# Substitutions in a minibinder against an archaeal peptidyl-tRNA hydrolase

An arginine, long and positively charged, sits beside an isoleucine on a surface helix of the target, peptidyl-tRNA hydrolase from a Euryarchaeota archaeon. The prospective partner was an 81-residue minibinder. Every structure and binding outcome here was computed, and none was measured.

Target sequence: MERKLVIAVRGDLKLSHGKMAAQVAHAAVSCALRLQKRDRREFRDWFDEGQRKVTVRVPDEAALHALQADARIAGLTTALVRDAGRTELTAGTVTCLGLGPAGEAELDLLTGKLSLL

Starting binder: GVEAKASELGGMTKLELEIEMARALKKLKLKPKKVTMSAKKKGDGIEYTQTFEFDSEKEREKFQEFVEKLAEELAEEAEDQ

Co-folded model of the target and the binder:
Amino acid sequence: MERKLVIAVRGDLKLSHGKMAAQVAHAAVSCALRLQKRDRREFRDWFDEGQRKVTVRVPDEAALHALQADARIAGLTTALVRDAGRTELTAGTVTCLGLGPAGEAELDLLTGKLSLL
Amino acid sequence: GVEAKASELGGMTKLELEIEMARALKKLKLKPKKVTMSAKKKGDGIEYTQTFEFDSEKEREKFQEFVEKLAEELAEEAEDQ
Repeated sequence: MERKLVIAVRGDLKLSHGKMAAQVAHAAVSCALRLQKRDRREFRDWFDEGQRKVTVRVPDEAALHALQADARIAGLTTALVRDAGRTELTAGTVTCLGLGPAGEAELDLLTGKLSLL
Repeated sequence: GVEAKASELGGMTKLELEIEMARALKKLKLKPKKVTMSAKKKGDGIEYTQTFEFDSEKEREKFQEFVEKLAEELAEEAEDQ
């Protein structure tokens, strides 16, 4: 079974590539740690398969919250990232959302129509 | 009714609370009779609470269980930070 971790990123933010990469990395680490705690075998399988990650774009903050709500109901691990005030954004700004790791088909039901970043 | 307090749900913003609850109702196929939002000043911030009234006790119990499970899940995530 192929597994991936999807990170949804707001397309309406003006952040440098490096700062956005750090936000995405935060989401990935949080999701990985949470899955490792909740389901060690699924985490290990994703990790040993190469830790596949895909970034996708959403239009705004509301889209991130809607995805998170749908993902929680679907039983997926999530991690919502808020900027801690280390960027040019207002402290507490929601920047991205991690989904999974989980099976590709399962994640595609939620994110399969979203544009790649 | 069922109450969803932002402070008991990981400190959700008003926007988060509204979207999360609406998506849950849709996915669980629940239609509350009445939904209200209340806001109370608490320190330097505002405490938001949504209250959901249902015609059916079965629907009320189902949504109550969802809200309680969500609160538990969010509390565990906070402990992992």

Each trial was compared with the parent sequence, meaning the best design up to that point. The starting binder could not be placed reliably on the target.

## Trial 1: K27R and E77P

The K27R/E77P mutant was predicted to be affinity-reducing. Neither it nor the parent docked convincingly, so contacts offered no explanation. Arginine preserved the charge in the binder's first helix, while proline may have disrupted the second.

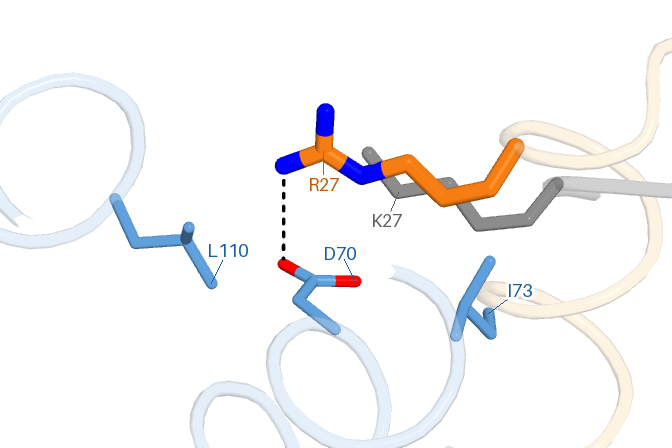
K27R near the target's Asp70, Ile73 and Leu110, with the old side chain gray, the new one orange and target residues blue. Here and below, any dashes link polar atoms that lie close in one sampled model; the text follows the consensus of the predictions, so the two can differ.

## Trial 2: L15H

Introducing L15H lowered predicted binding. A hydrophobic side chain in the first helix became more polar, but with no dependable pose the cause stayed unclear.

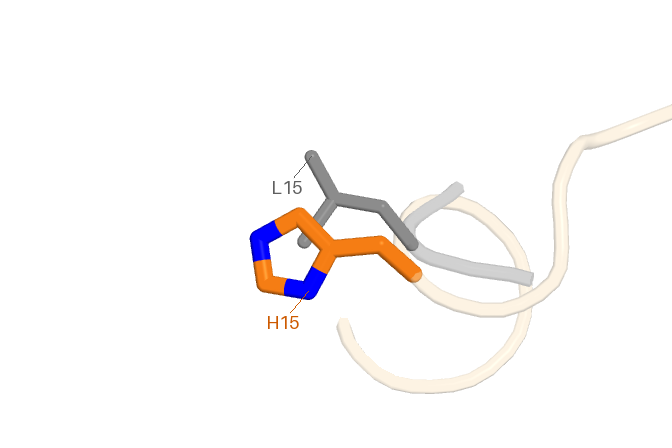
L15H, with the old binder overlaid on the new pose and no target residue close enough to draw.

## Trial 3: E16N

When the binder took on E16N, predicted binding was about unchanged. The neutral asparagine, in the first helix, lay against the target's His65 and hydrogen-bonded to it. That brought no clear advantage, and the parent kept Glu16.

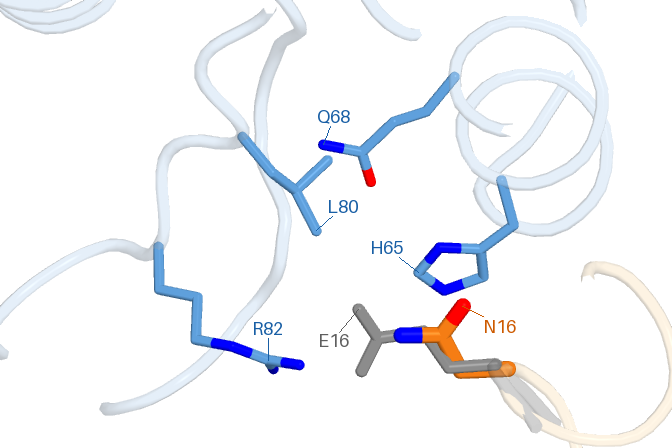
E16N with the target's His65, Gln68, Leu80 and Arg82.

## Trial 4: E20D, R23L and D80W

This triple mutant was classed as reducing predicted affinity. It shortened an acid and removed a positive charge in the first helix, and added a bulky aromatic to the second. Placement remained uncertain, and no single substitution could be blamed.

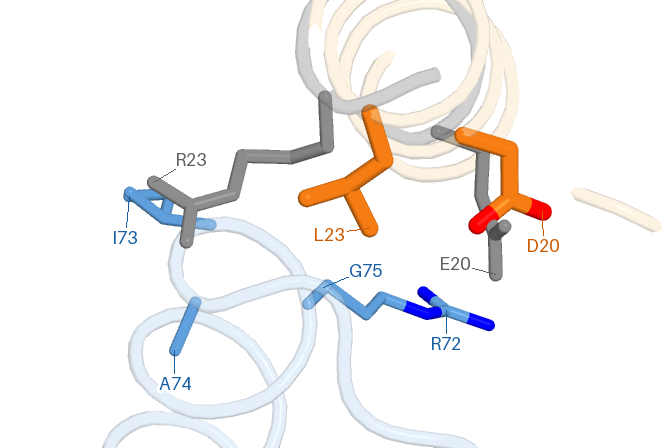
R23L and E20D near the target's Arg72, Ile73, Ala74 and Gly75, with the old binder overlaid on the new pose.

## Trial 5: E73G

Introducing E73G was expected to weaken binding. No trustworthy interface emerged, though glycine's flexibility may have destabilized the binder's second helix.

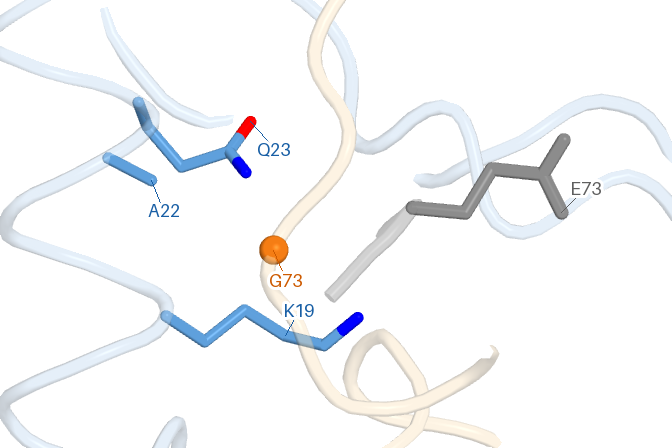
E73G near the target's Lys19, Ala22 and Gln23, with the old binder overlaid on the new pose.

## Trial 6: I19K, L70I and L74Y

With I19K, L70I and L74Y, the computed result was a loss of binding. The first helix gained a charge, and the second had leucines replaced by isoleucine and tyrosine. The docking was too uncertain to explain the loss.

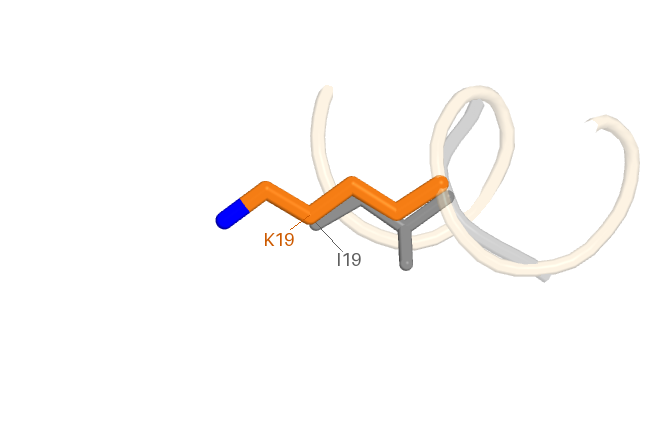
I19K, with the old binder overlaid on the new pose and no target residue near enough to show.

## Trial 7: I19W and E59D

The I19W/E59D mutant was predicted to be affinity-reducing. It enlarged a hydrophobic residue in the first helix and shortened an acid in the second, again without a credible pose to interpret.

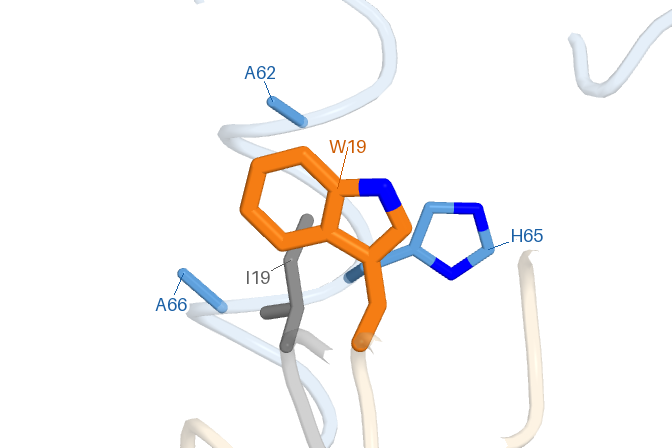
I19W with the target's Ala62, His65 and Ala66.

## Trial 8: E20L

Introducing E20L raised predicted binding greatly. The binder now docked with confidence, and Leu20 in its first helix rested on the target's Ala69 and Ile73. Covering those nonpolar residues with an acid probably carried a desolvation cost that leucine avoided. This became the parent sequence.

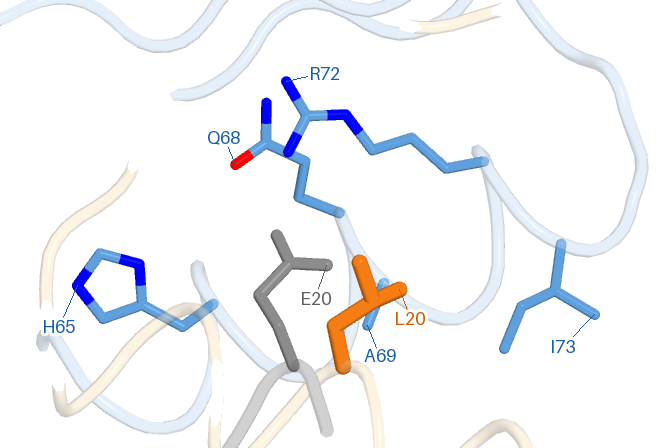
E20L with the target's His65, Gln68, Ala69, Arg72 and Ile73.

## Trial 9: L20Y, K27Y and L70I

When the binder took on L20Y, K27Y and L70I, predicted binding improved. Tyr20 kept leucine's contacts and also reached the target's Arg72, whose side chain can lie favorably against an aromatic ring. Tyr27 met the target's Ile73, as lysine had. The binder's Leu70 had grazed the target's Arg72 and Ile73, whereas Ile70 made no lasting contact.

The binder's Leu15, Ile19 and Arg23 also gained contacts with the target's Glu61, Ala62 and Ala66, respectively. All three substitutions were carried forward, their individual contributions unresolved.

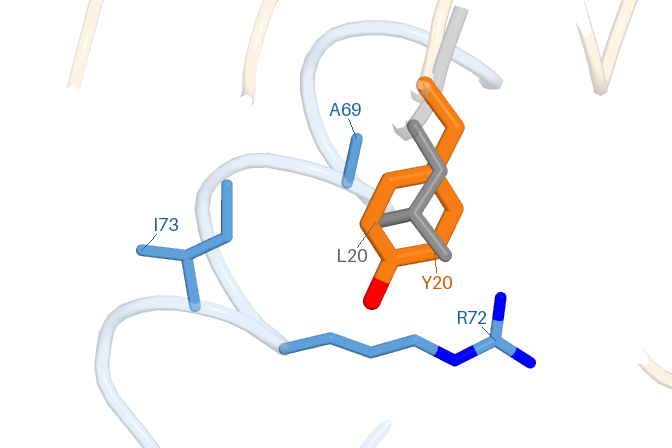
L20Y with the target's Ala69, Arg72 and Ile73.

## Trial 10: E73R and D80Q

The E73R/D80Q mutant, altered in the second helix, was predicted to be affinity-enhancing. The binder's Glu73 had only brushed the target's Arg72. Arginine lay against that residue and hydrogen-bonded to the target backbone at Arg72 and Leu76, despite the like charge of the target's Arg38 nearby.

At binder position 80, aspartate's salt bridge to Arg38 gave way to a backbone hydrogen bond with the target's Lys37. The new contacts plausibly outweighed the poorer charge pairing, and both substitutions joined the parent.

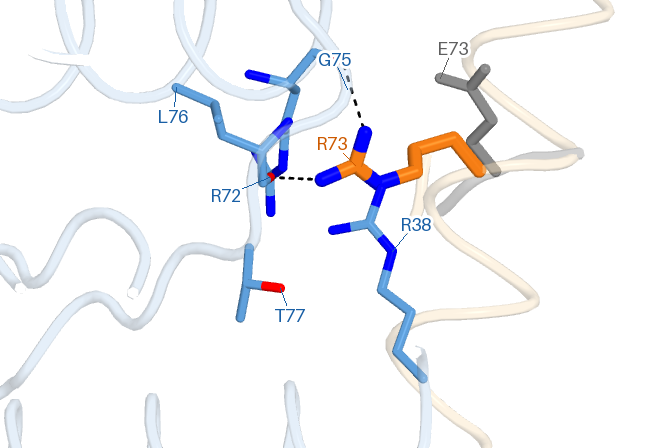
E73R with the target's Arg38, Arg72, Gly75, Leu76 and Thr77.

## Trial 11: A24I and L74F

Introducing A24I and L74F lowered predicted binding. Ile24, in the first helix, met the target's Ile73 more fully than alanine had, and Phe74, in the second, kept leucine's contact with the target's Arg72. However, the binder's Tyr20 lost Ile73, and its Arg73 lost both the packing against Arg72 and the bond to Leu76. The added bulk may have displaced useful neighbors.

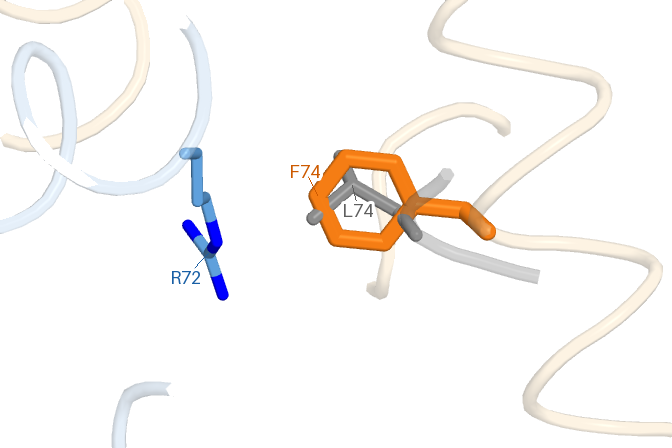
L74F with the target's Arg72.

## Trial 12: Y27D

With Y27D, the computed result was a large loss of binding. Aspartate still touched the target's Ile73, so no vanished contact explained the drop. A short, charged side chain was presumably a poor cover for that hydrophobic residue.

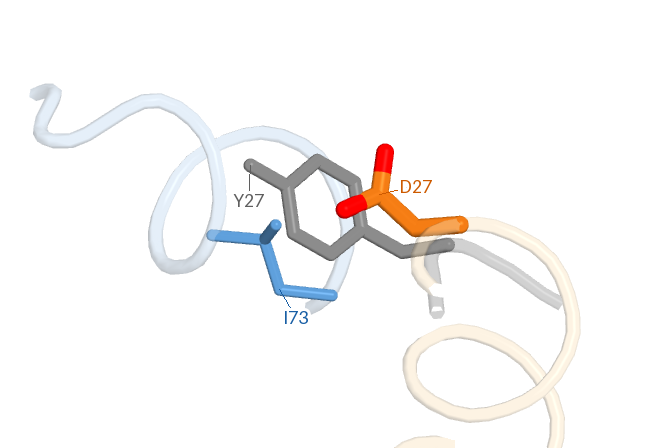
Y27D with the target's Ile73.

## Trial 13: L15I, E16Q and R23I

This first-helix triple mutant was predicted to be strongly affinity-reducing. In the parent, Leu15 and Glu16 rested on the target's His65, with Glu16 salt-bridged to its Arg82. The binder's Arg23 lay across the target's Ala66 and Ala69 and paired with Asp70. The substitutions removed the charges behind those bridges, and the binder no longer docked reliably.

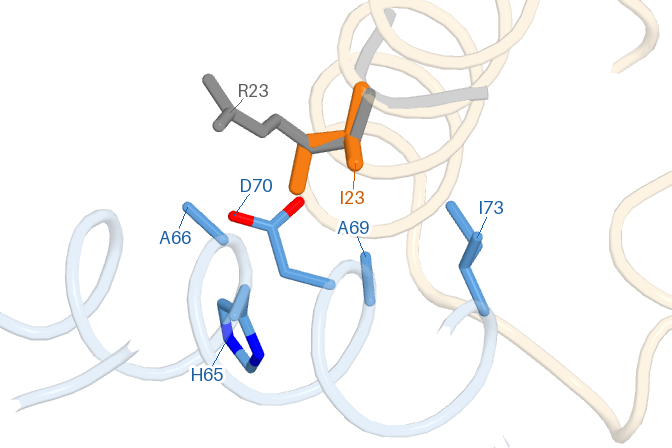
R23I near the target's His65, Ala66, Ala69, Asp70 and Ile73, with the variant overlaid on the earlier design's pose.

## Trial 14: R23I

Introducing R23I alone cut predicted binding sharply. Isoleucine still covered the target's Ala66 and Ala69 but could not pair with Asp70. The pose shifted, and the binder's Tyr20 left the target's Ile73. Arginine apparently helped hold the helix in place by offering both a nonpolar stem and a charged tip.

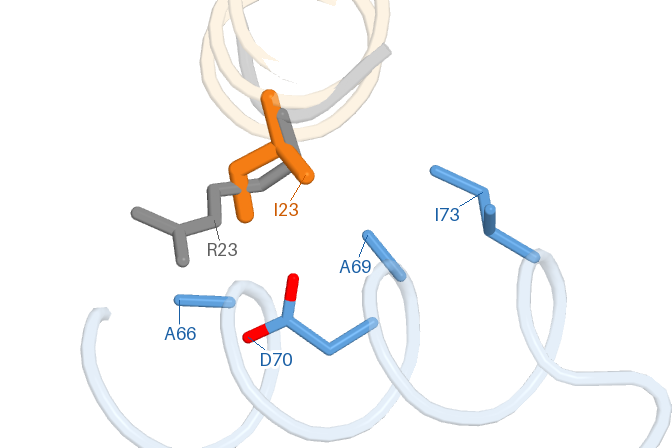
R23I with the target's Ala66, Ala69, Asp70 and Ile73.

## Trial 15: R23K, R73E and L74I

When the binder took on R23K, R73E and L74I, predicted binding fell steeply. Lys23 preserved the alanine contacts and the bridge to the target's Asp70, and the binder's Leu15 gained the target's Ala62. In the second helix, though, Glu73 lost arginine's contacts and Ile74 only skimmed the target's Arg72. That helix looked the likelier culprit, although no substitution was isolated.

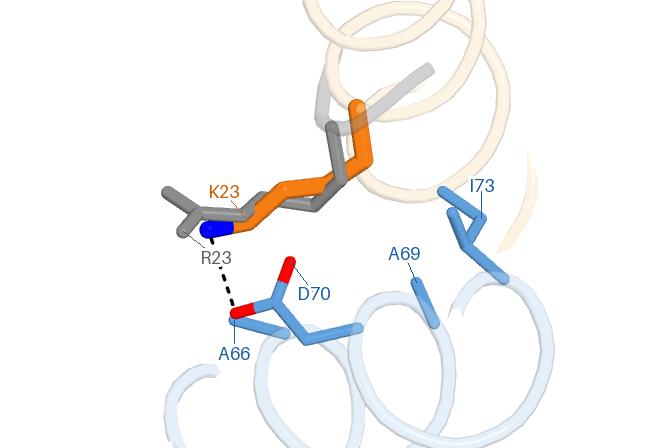
R23K with the target's Ala66, Ala69, Asp70 and Ile73.

## Trial 16: L15T and Q80D

The L15T/Q80D mutant showed a large reduction in predicted affinity. The smaller Thr15 lost leucine's contact with the target's His65, although the binder's Glu16 gained a hydrogen bond there. Asp80 kept the backbone bond to the target's Lys37 without recovering its earlier salt bridge. The binder's Arg73 also lost its packing against the target's Arg72 and its bond to Leu76, suggesting that both helices had loosened.

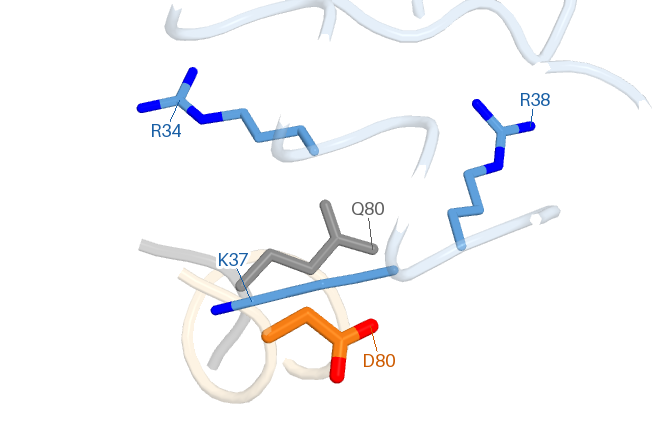
Q80D with the target's Arg34, Lys37 and Arg38.

## Trial 17: M12V, I19L and L74V

Introducing M12V, I19L and L74V greatly lowered predicted binding. In the parent, Met12, in a loop, had just reached the target's Arg72, and Leu74 had rested against it. Ile19 had fitted against the target's Ala62, His65 and Ala66. The replacements were all hydrophobic, yet the pose became unreliable, suggesting that shape mattered at one or more of these positions.

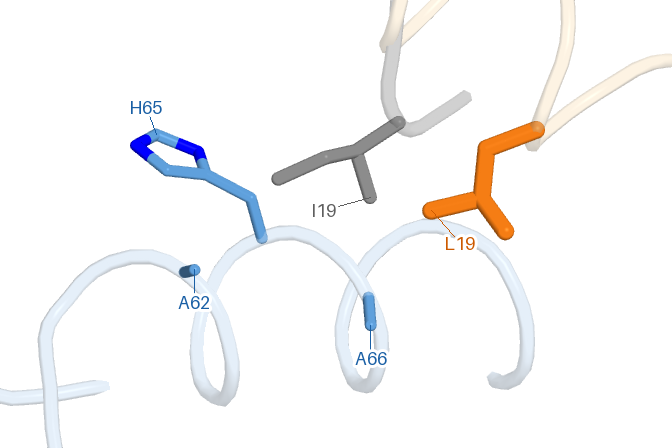
I19L with the target's Ala62, His65 and Ala66.

## What this target wants from a binder

The best design came from trial 10 and carried E20Y, K27Y, L70I, E73R and D80Q. It had a confidently modelled interface and far better predicted binding than the start.

Final binder: GVEAKASELGGMTKLELEIYMARALKYLKLKPKKVTMSAKKKGDGIEYTQTFEFDSEKEREKFQEFVEKIAERLAEEAEQQ

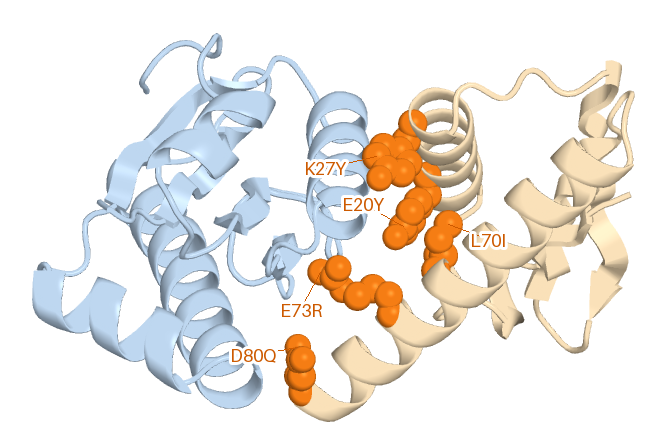
The final complex, with the target pale blue, the binder pale orange and side chains that differ from the start as orange spheres.

The predictions favored a binder helix laid along the target helix from Ala62 to Ile73. Binder position 20 needed a hydrophobic or aromatic side chain over the target's Ala69 and Ile73. Position 23 favored a long, positive residue reaching the target's Asp70, and position 27 favored tyrosine over aspartate beside Ile73. The binder's Leu15, Glu16 and Ile19 surrounded the target's His65, with Glu16 also pairing with Arg82, though none was shown individually to be essential.

From the binder's second helix, the favored design engaged the target's Arg72 through Leu74, a salt bridge from Glu77, and Arg73, which also bonded to the target backbone. Its Phe66 added cover for the target's Ile73, and its Gln80 made a backbone hydrogen bond to Lys37.

The predictions argued against acids at binder positions 20 and 27, and against isoleucine at 23. Less certainly, since these changes came in groups, they disfavored extra bulk at 24 and 74, replacing the binder's Arg73 with glutamate, and reshaping the hydrophobic side chains at 15, 19 and 74.